Engineer: The binder covers a patch of short helices and loops on PilT, the pilus retraction motor protein from Pseudomonadota, where hydrophobic side chains lie among charged ones and exposed backbone.

The target sequence is: MRLLLDTHVLLWWLGDSPRLGPKARACFQRNDDELYASIVSLWEVAIKSRTGKIDATASLVAAHLADSAIPILPVELGHLNLLEQLPLIHRDPFDRMLVAQSLALSATIMTDDAMIGAYGVPTIAARE

The starting design, a helical minibinder of 87 residues, is: MSEKEKKMYRPFVLKAVINLLKRLKEEGPKKLGPREANKLIGQLKTLTEVLDEKKSKKIKKFIKKLVKKGNYIDEKMMDELEKIVKN

Predicted structure:
Amino acid sequence: MRLLLDTHVLLWWLGDSPRLGPKARACFQRNDDELYASIVSLWEVAIKSRTGKIDATASLVAAHLADSAIPILPVELGHLNLLEQLPLIHRDPFDRMLVAQSLALSATIMTDDAMIGAYGVPTIAARE
Amino acid sequence: MSEKEKKMYRPFVLKAVINLLKRLKEEGPKKLGPREANKLIGQLKTLTEVLDEKKSKKIKKFIKKLVKKGNYIDEKMMDELEKIVKN
């Protein structure tokens, strides 16, 4: 299974947060799941780190994703083409790009955000 | 690492190691999976850049012990690491 991690899930894994549930944590421990991060999650971290909303830097996140063997997907033109076709359900540009990338990758998104689920893409919960 | 970066990295990494220790104490001694072990080792290496030399030396010895034991962590090792990061 290909899993694309949303920004909160990335941070919960790296911070070993108890908010990351046992089923989600087991996905990180198995070798048969392909785990992916997105460069747009690092973009979100950089923005929110500057305003104090996230207590980490994009460089820290990138370094520890590399330690965890979790590749960071770049933004590609095909992702932008899919983004343009998404319904206007909400305005979060980070979430909308994650949805577009999940479609391009044929991945399931690990997230607790109901707005991501509203696009009709496959999701799994992070708190379970 | 600049002093500014050290201030940004220290709280997150310390909290992550403390959270892991709390979880491992509940789960008991175990062999860490490769992804989790590499995450911990990377976080511990980051701490050697932001903690004092005495603590950094203890962390480096802990990393060598963890690798030598094939990523197995027992209660003595949990207590050892806790003393380093909470003092």
């Amino acid at each position: 299974m290909r899993l694309l991690l949303d920004t909160h899930v990335l941070l919960w894994w790296l911070g070993d947060s108890p908010r990351l549930g046992p089923k989600a944590r087991a996905c990180f421990q198995r070798n048969d799941d392909e785990l992916y991060a997105s460069i747009v999650s690092l973009w979100e971290v950089a923005i929110k780190s500057r305003t104090g909303k996230i207590d980490a830097t994009a460089s820290l996140v990138a370094a520890h994703l590399a330690d965890s063997a979790i590749p960071i997907l770049p933004v590609e033109l095909g992702h932008l083409n899919l983004l343009e076709q998404l319904p206007l359900i909400h305005r979060d540009p980070f979430d909308r790009m994650l949805v577009a990338q999940s479609l391009a990758l044929s991945a399931t998104i690990m997230t607790d955000d109901a707005m991501i689920g509203a696009y009709g893409v496959p999701t799994i919960a992070a708190r379970e | 690492m600049s002093e500014k970066e050290k201030k940004m990295y220290r709280p997150f990494v310390l909290k992550a190691v403390i959270n892991l220790l709390k979880r491992l104490k509940e789960e008991g001694p175990k062999k860490l999976g490769p992804r989790e072990a590499n995450k911990l080792i990377g976080q511990l290496k980051t701490l050697t850049e932001v903690l004092d030399e005495k603590k950094s030396k203890k962390i480096k010895k802990f990393i060598k012990k963890l690798v030598k034991k094939g990523n197995y962590i027992d209660e003595k090792m949990m207590d050892e690491l806790e003393k380093i990061v909470k003092n």

Analyst: Every structure and binding effect we discuss is a computational prediction, not a measurement. Each step makes substitutions in the reference, the best design so far, and is compared with it.

Engineer: In binder helix 2, R35 lies against target W13, F28, L35 and S68 and hydrogen-bonds to the backbone of F28, S68 and A69. Binder Q43 bonds to the target's L14 backbone and touches H64. After R35E and Q43I, is binding more or less avid?

Analyst: Far less avid, it seems, and no reliable complex is predicted. Neither replacement can donate those hydrogen bonds, which may explain it, but their effects can't be separated.

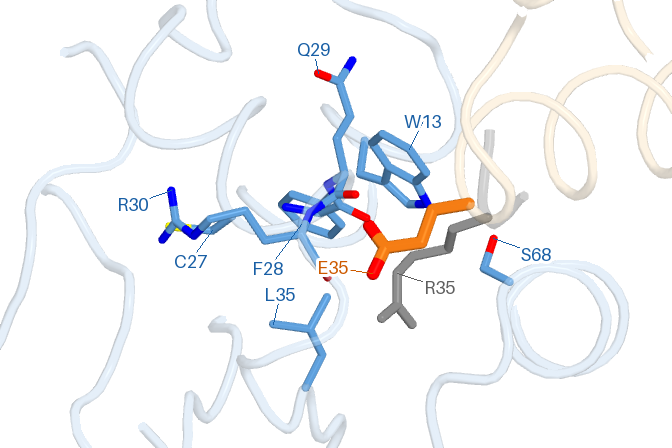
Binder R35E, with the old side chain gray, the new one orange, and target residues including W13, F28 and S68 blue. Dashes in these pictures mark polar contacts in a single prediction; a bond that most other predictions lack is treated as absent in the text.

Engineer: Binder L20 touches target D16 and bonds to it through its backbone, binder T46 grazes target H64, and binder D79 has no lasting contact. Do L20E, T46L and D79E give the target a stronger partner?

Analyst: No, a much weaker one is predicted, with no dependable placement. L20E may put a repelling charge beside target D16, though the other substitutions could contribute.

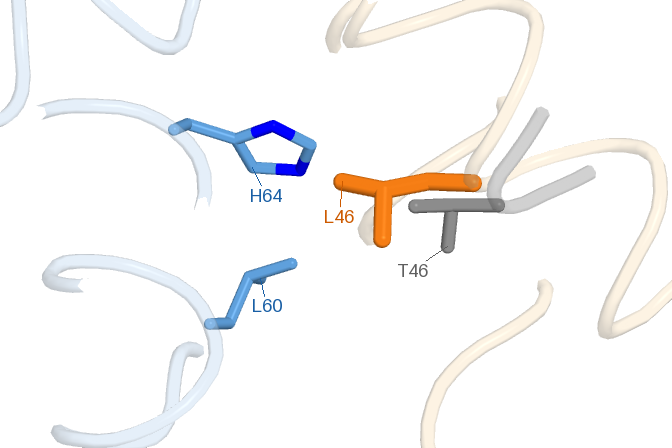
Binder T46L with target L60 and H64.

Engineer: In binder helix 1, Y9 rests on target T57 and L60, and K15 skims target G15. How do Y9L and K15N alter recognition?

Analyst: Predicted recognition worsens. Binder L9 keeps target L60 but loses T57, while N15 still skims target G15. Binder N38 gains a bond to the target's D67 backbone, apparently without compensating. The lost T57 contact is a plausible cause, though Y9L isn't isolated.

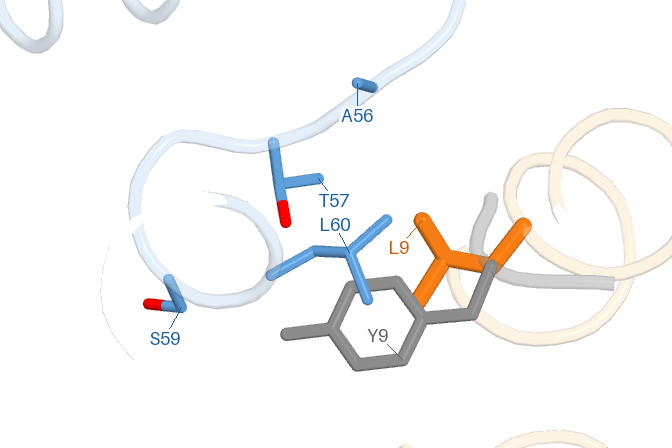
Binder Y9L with target A56, T57, S59 and L60.

Engineer: Binder K39, in helix 2, bonds to the target's W13 backbone, touches W13 and L14, and forms a salt bridge with D16. Does K39R damage the interface?

Analyst: No, it is predicted to benefit binding, and this variant becomes the reference. R39 keeps those contacts and also lies against target D16. Its broad, flat guanidinium group probably spans the backbone carbonyl and the carboxylate better than lysine's amine.

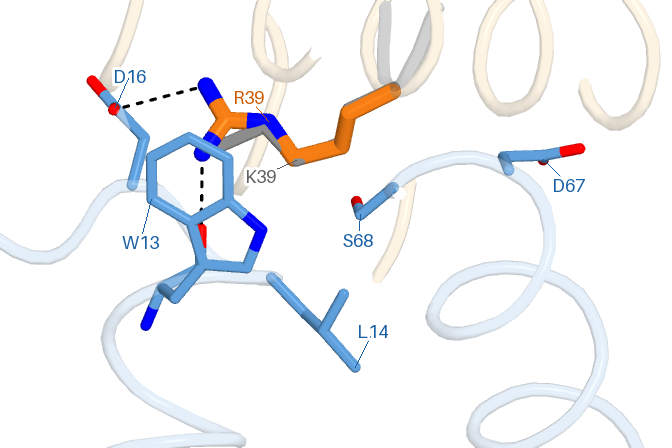
Binder K39R with target W13, L14 and D16.

Engineer: Binder N19 bonds to the target's G15 backbone and touches D16. Is binding diminished by N19M together with R39K, which removes the arginine beside target W13, L14 and D16?

Analyst: Yes, modelled binding is diminished. M19 touches target D16 and P18 but loses the backbone bond, and K39 gives up the extra packing on D16. Undoing the previous gain likely explains at least part of this, so N19M's share is uncertain.

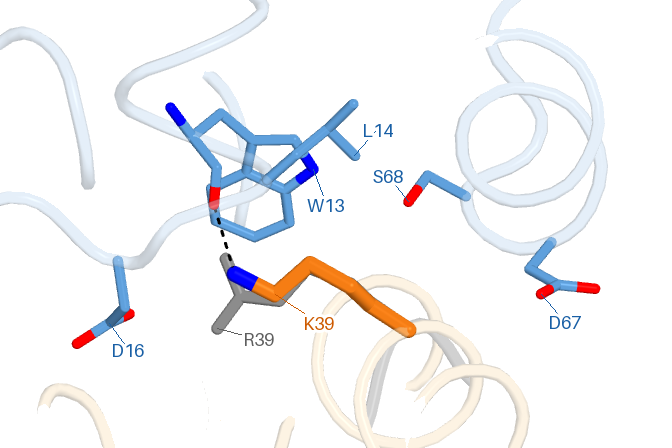
Binder R39K with target W13, L14 and D16.

Engineer: Binder F12 nestles among target L14, G15, D55, A56 and L60. Binder E36 touches target W13 and bonds to Q29, near the like charge of D16, while binder T46 brushes target L60 and H64. After F12N, E36M and T46M, does it bind more or less avidly?

Analyst: Far less avidly, by prediction, and no convincing arrangement emerges. A small, polar asparagine would probably leave the phenylalanine's largely hydrophobic site underfilled, but the methionines may matter too.

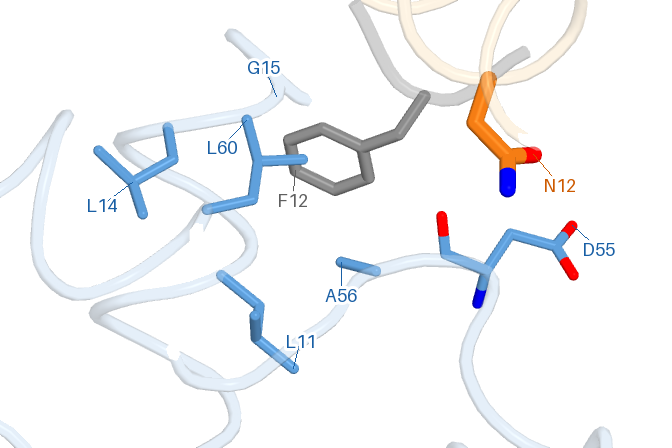
Binder F12N with target L14, G15, A56 and L60.

Engineer: Along binder helix 1, K15 skims target G15, N19 bonds to that glycine's backbone, and R23 forms a salt bridge with target D16 while lying against the like-charged R25. Could you check whether K15E, N19H and R23H make a stronger partner?

Analyst: They make a far weaker one in the prediction, with no trustworthy bound structure. The histidines may fail to reproduce the polar contacts around target G15 and D16, although no single substitution can be blamed.

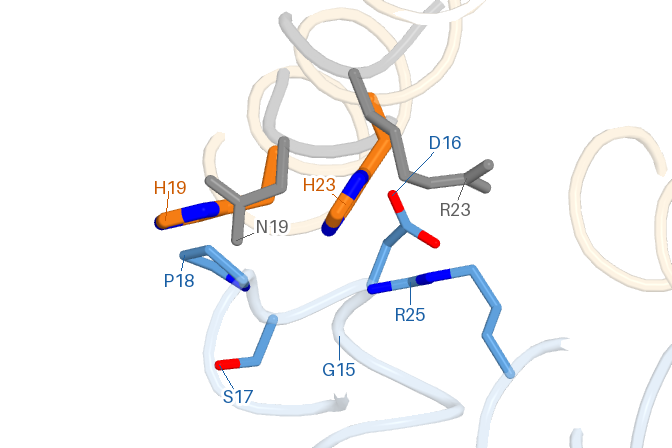
Binder N19H and R23H with target G15, D16 and R25.

Engineer: How does F12Y alone alter recognition, given that the binder's ring sits among target L14, G15, D55, A56 and L60?

Analyst: Computed recognition worsens sharply, and the binder has no settled position. Tyrosine adds only a hydroxyl, so the site probably lacks either room or a hydrogen-bonding partner for it.

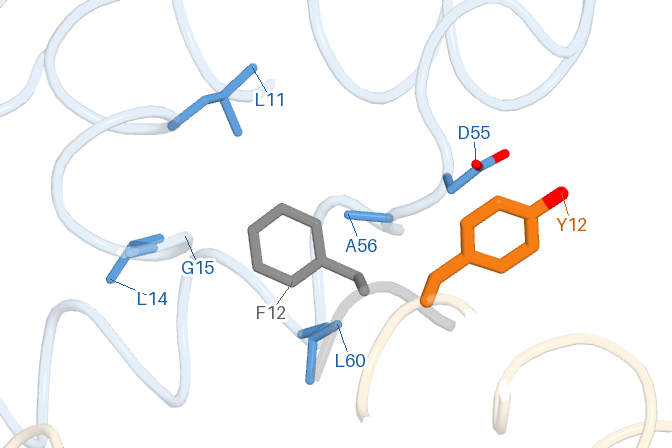
Binder F12Y with target L11, L14, A56 and L60.

Engineer: Binder R39 holds the target's W13 backbone, touches L14 and pairs with D16. Can you tell me whether R39Y damages the interface?

Analyst: Yes, binding is expected to suffer greatly, and new contacts can't be assigned reliably. Tyrosine cannot form the salt bridge, and its rigid ring may fit poorly where a flexible side chain lay.

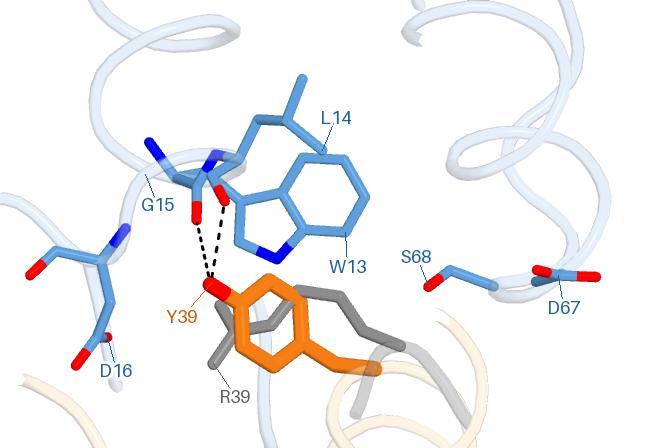
Binder R39Y with target W13, L14 and D16.

Engineer: Binder Y9 rests on target T57 and L60, and G33, in a binder loop, just reaches target Q29. Is binding diminished with Y9H and G33P?

Analyst: No, predicted binding is enhanced, and both enter the reference. H9 keeps the packing and adds a hydrogen bond to target T57, while P33 settles against target Q29. Target H64 gains a bond from binder T46 and loses its contact with binder Q43. The new bonds or a stiffer loop could be responsible, so neither substitution gets sole credit.

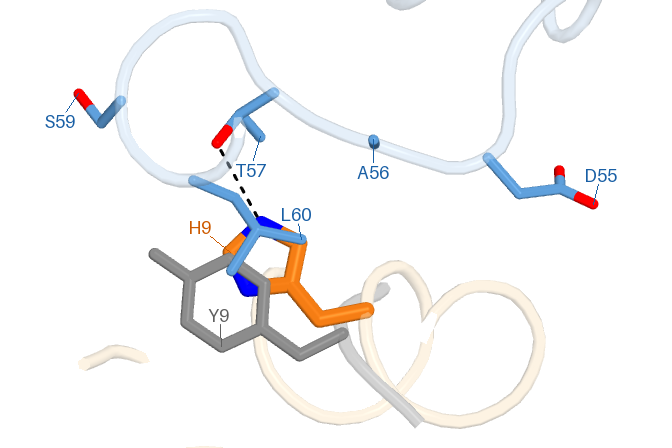
Binder Y9H with target T57 and L60.

Engineer: Binder R39 engages target W13 and D16, with the target's R25 nearby, and binder Q43 bonds to the target's L14 backbone. After R39E and Q43R, is binding more or less avid?

Analyst: Much less avid, the prediction suggests, with no credible complex. Glutamate would likely repel target D16, and an arginine at binder position 43 apparently does not make up for it.

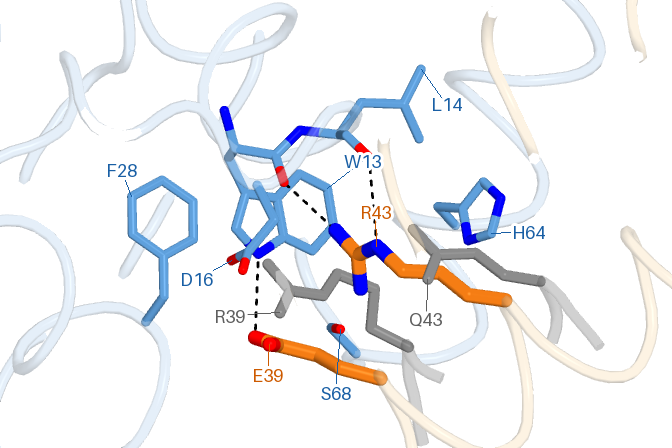
Binder R39E and Q43R with target W13, L14, D16 and H64.

Engineer: Binder R23 pairs with target D16 but also lies against the positive target R25. Does R23Q give the target a stronger partner?

Analyst: No, a far weaker one is predicted. Q23 hydrogen-bonds to target R25, but the salt bridge is gone. Pairing with D16 seems to be worth much more than relief from the neighbouring like charge.

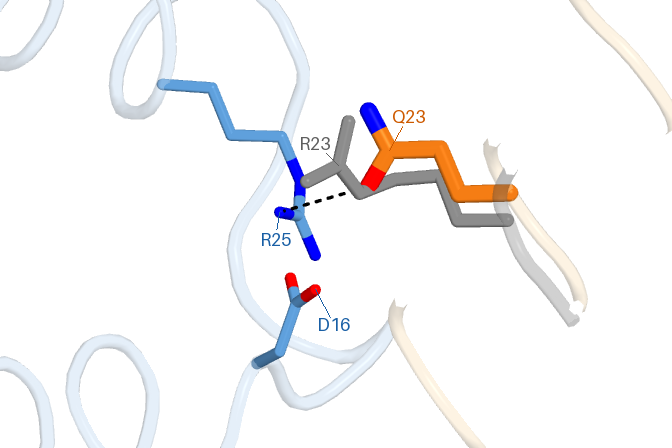
Binder R23Q with target D16 and R25.

Engineer: Binder R35 now lies against target W13, F28, L35, S68 and I70, bonding to the backbone of F28 and S68. How does R35L alter recognition?

Analyst: Modelled recognition worsens greatly. The leucine touches only target F28 and S68 and loses the backbone bonds, although binder R39 regains contact with target L14. This site appears to need arginine's reach and hydrogen-bonding tip, which also fits the earlier variant containing R35E.

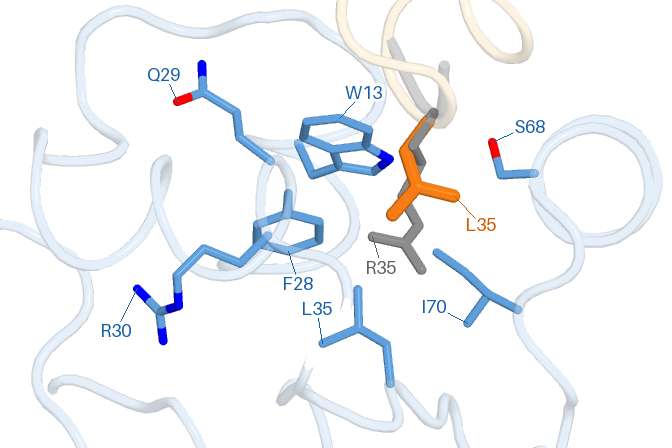
Binder R35L with target W13, F28, S68 and I70.

Engineer: Binder L20 touches target D16 and bonds to it through its own backbone, while binder Q43 bonds to the target's L14 backbone. Do L20M and Q43D damage the interface?

Analyst: Yes, binding is predicted to suffer. M20 still touches target D16 but loses the bond. D43 trades the target's L14 backbone for H64, which loses its bond to binder T46. Binder R35 gains a bond to the target's R30 backbone, and binder R39 touches target L14. The lost bonds may outweigh these gains, with either substitution responsible.

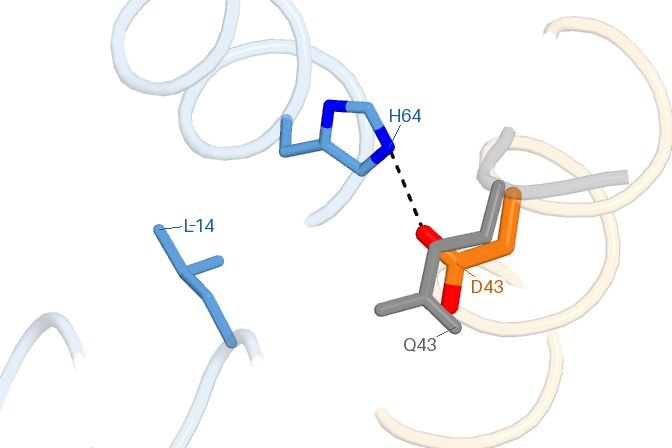
Binder Q43D with target L14 and H64.

Engineer: In binder helix 1, P11 has no persistent contact, V13 brushes target L60 and H64, and K15 skims target G15. Is binding diminished with P11K, V13L and K15S?

Analyst: No, computed binding is enhanced, and all three join the reference. K11 forms a salt bridge with target D55, while L13 and S15 remain marginal contacts. Binder F12, R39 and Q43 pick up target G15, L14 and H64, respectively. The salt bridge may help, as may removing a proline from a helix, but no substitution is isolated.

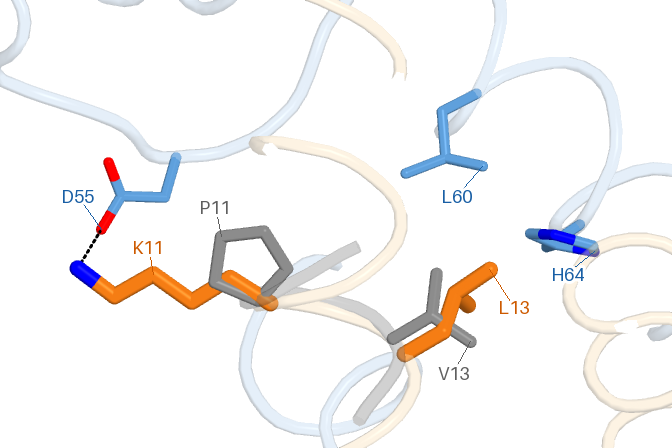
Binder V13L and P11K with target D55, L60 and H64.

Engineer: Binder R39 contacts target W13, L14 and D16, with its backbone bond and salt bridge intact. After R39E alone, does the binder hold on more or less avidly?

Analyst: Far less avidly, it seems, and the prediction offers no reliable placement. Reversing the charge beside target D16 probably turns attraction into repulsion. That could also suffice to explain the earlier result with R39E and Q43R.

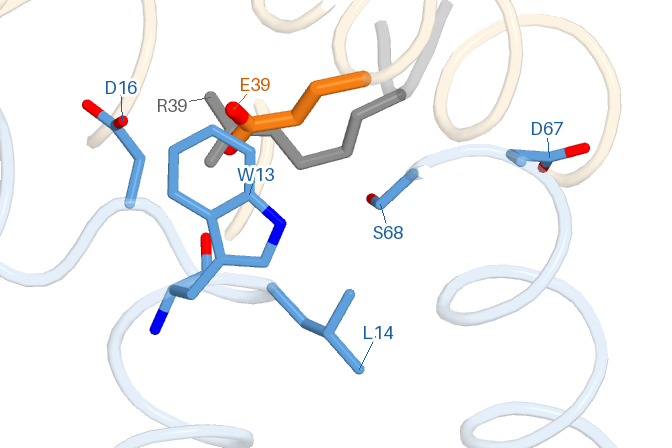
Binder R39E with target W13, L14 and D16.

Engineer: Binder F12 sits against target L14, G15, A56 and L60. Does F12K make a stronger partner than the reference?

Analyst: No, a much weaker one is expected, without a well-defined complex. Lysine probably brings a charge into a nonpolar site while giving up the ring's broad packing surface. As with asparagine and tyrosine, a more polar side chain seems poorly suited here.

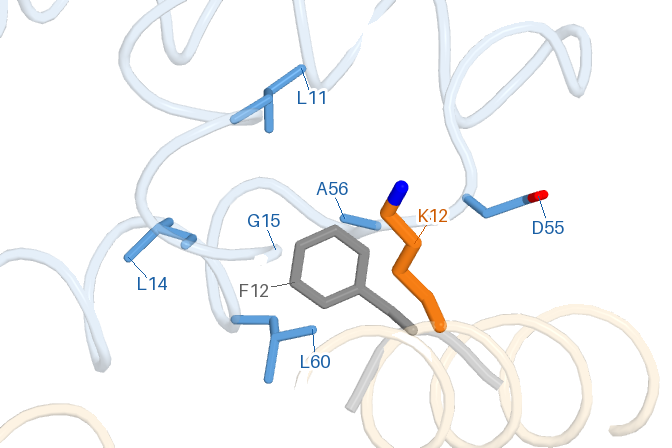
Binder F12K with target L14, G15, A56 and L60.

Engineer: Binder A16 rests on target G15, binder E36 touches target W13 near D16, and binder R39 engages target W13, L14 and D16. How do A16L, E36G and R39L alter recognition?

Analyst: Predicted recognition is far worse, and the bound arrangement is uncertain. Losing R39's positive charge fits the other results at that position. However, leucine could also crowd target G15, and glycine could loosen binder helix 2.

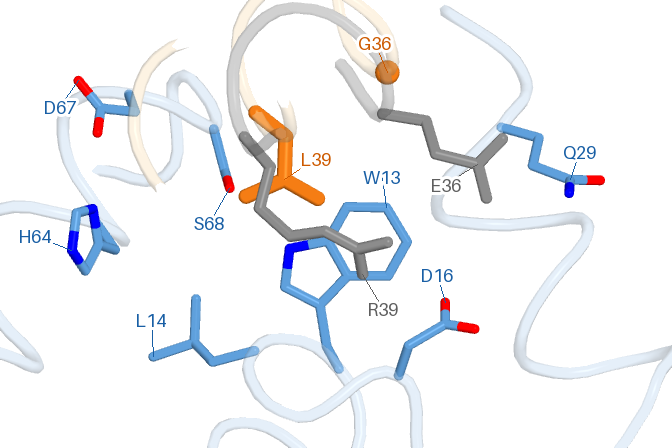
Binder R39L and E36G with target W13, L14, D16 and Q29.

Engineer: Which design comes out best overall?

Analyst: The one carrying Y9H, P11K, V13L, K15S, G33P and K39R. It is predicted to bind far better than the start, and its interface is modelled with confidence.

Its sequence is: MSEKEKKMHRKFLLSAVINLLKRLKEEGPKKLPPREANRLIGQLKTLTEVLDEKKSKKIKKFIKKLVKKGNYIDEKMMDELEKIVKN

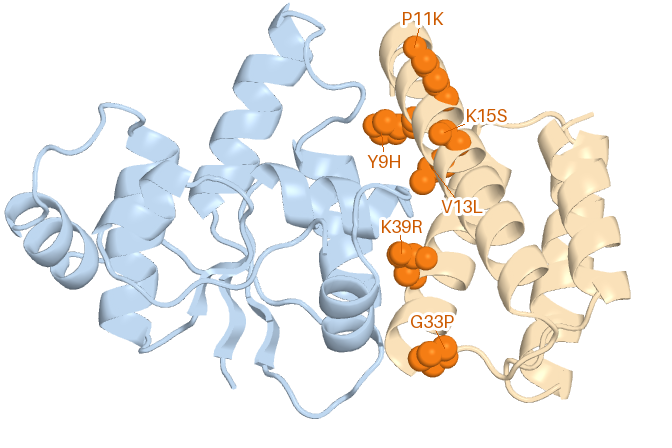
The whole final complex, with the target pale blue, the binder pale orange, and side chains that differ from the start as orange spheres.

Engineer: What does this target want from a binder?

Analyst: The predictions favor a phenylalanine and three arginines, each supported by single substitutions. Binder F12 supplies a nonpolar ring against target L14, G15, A56 and L60. Binder R23 and R39 supply positive charge around target D16, with arginine preferred over lysine at 39. Binder R35 reaches across target W13 and F28 to donate hydrogen bonds to the target's backbone.

With less certainty, because these changed in groups, they favor binder H9 bonding to target T57, K11 pairing with target D55, and P33 against target Q29. They also lean toward keeping the amides of binder N19 and Q43 on the target's backbone at G15 and L14. They argue against polarity or charge at binder position 12, even an added hydroxyl, against neutralising 23, against a shorter hydrophobic side chain at 35, and against an acidic or uncharged one at 39.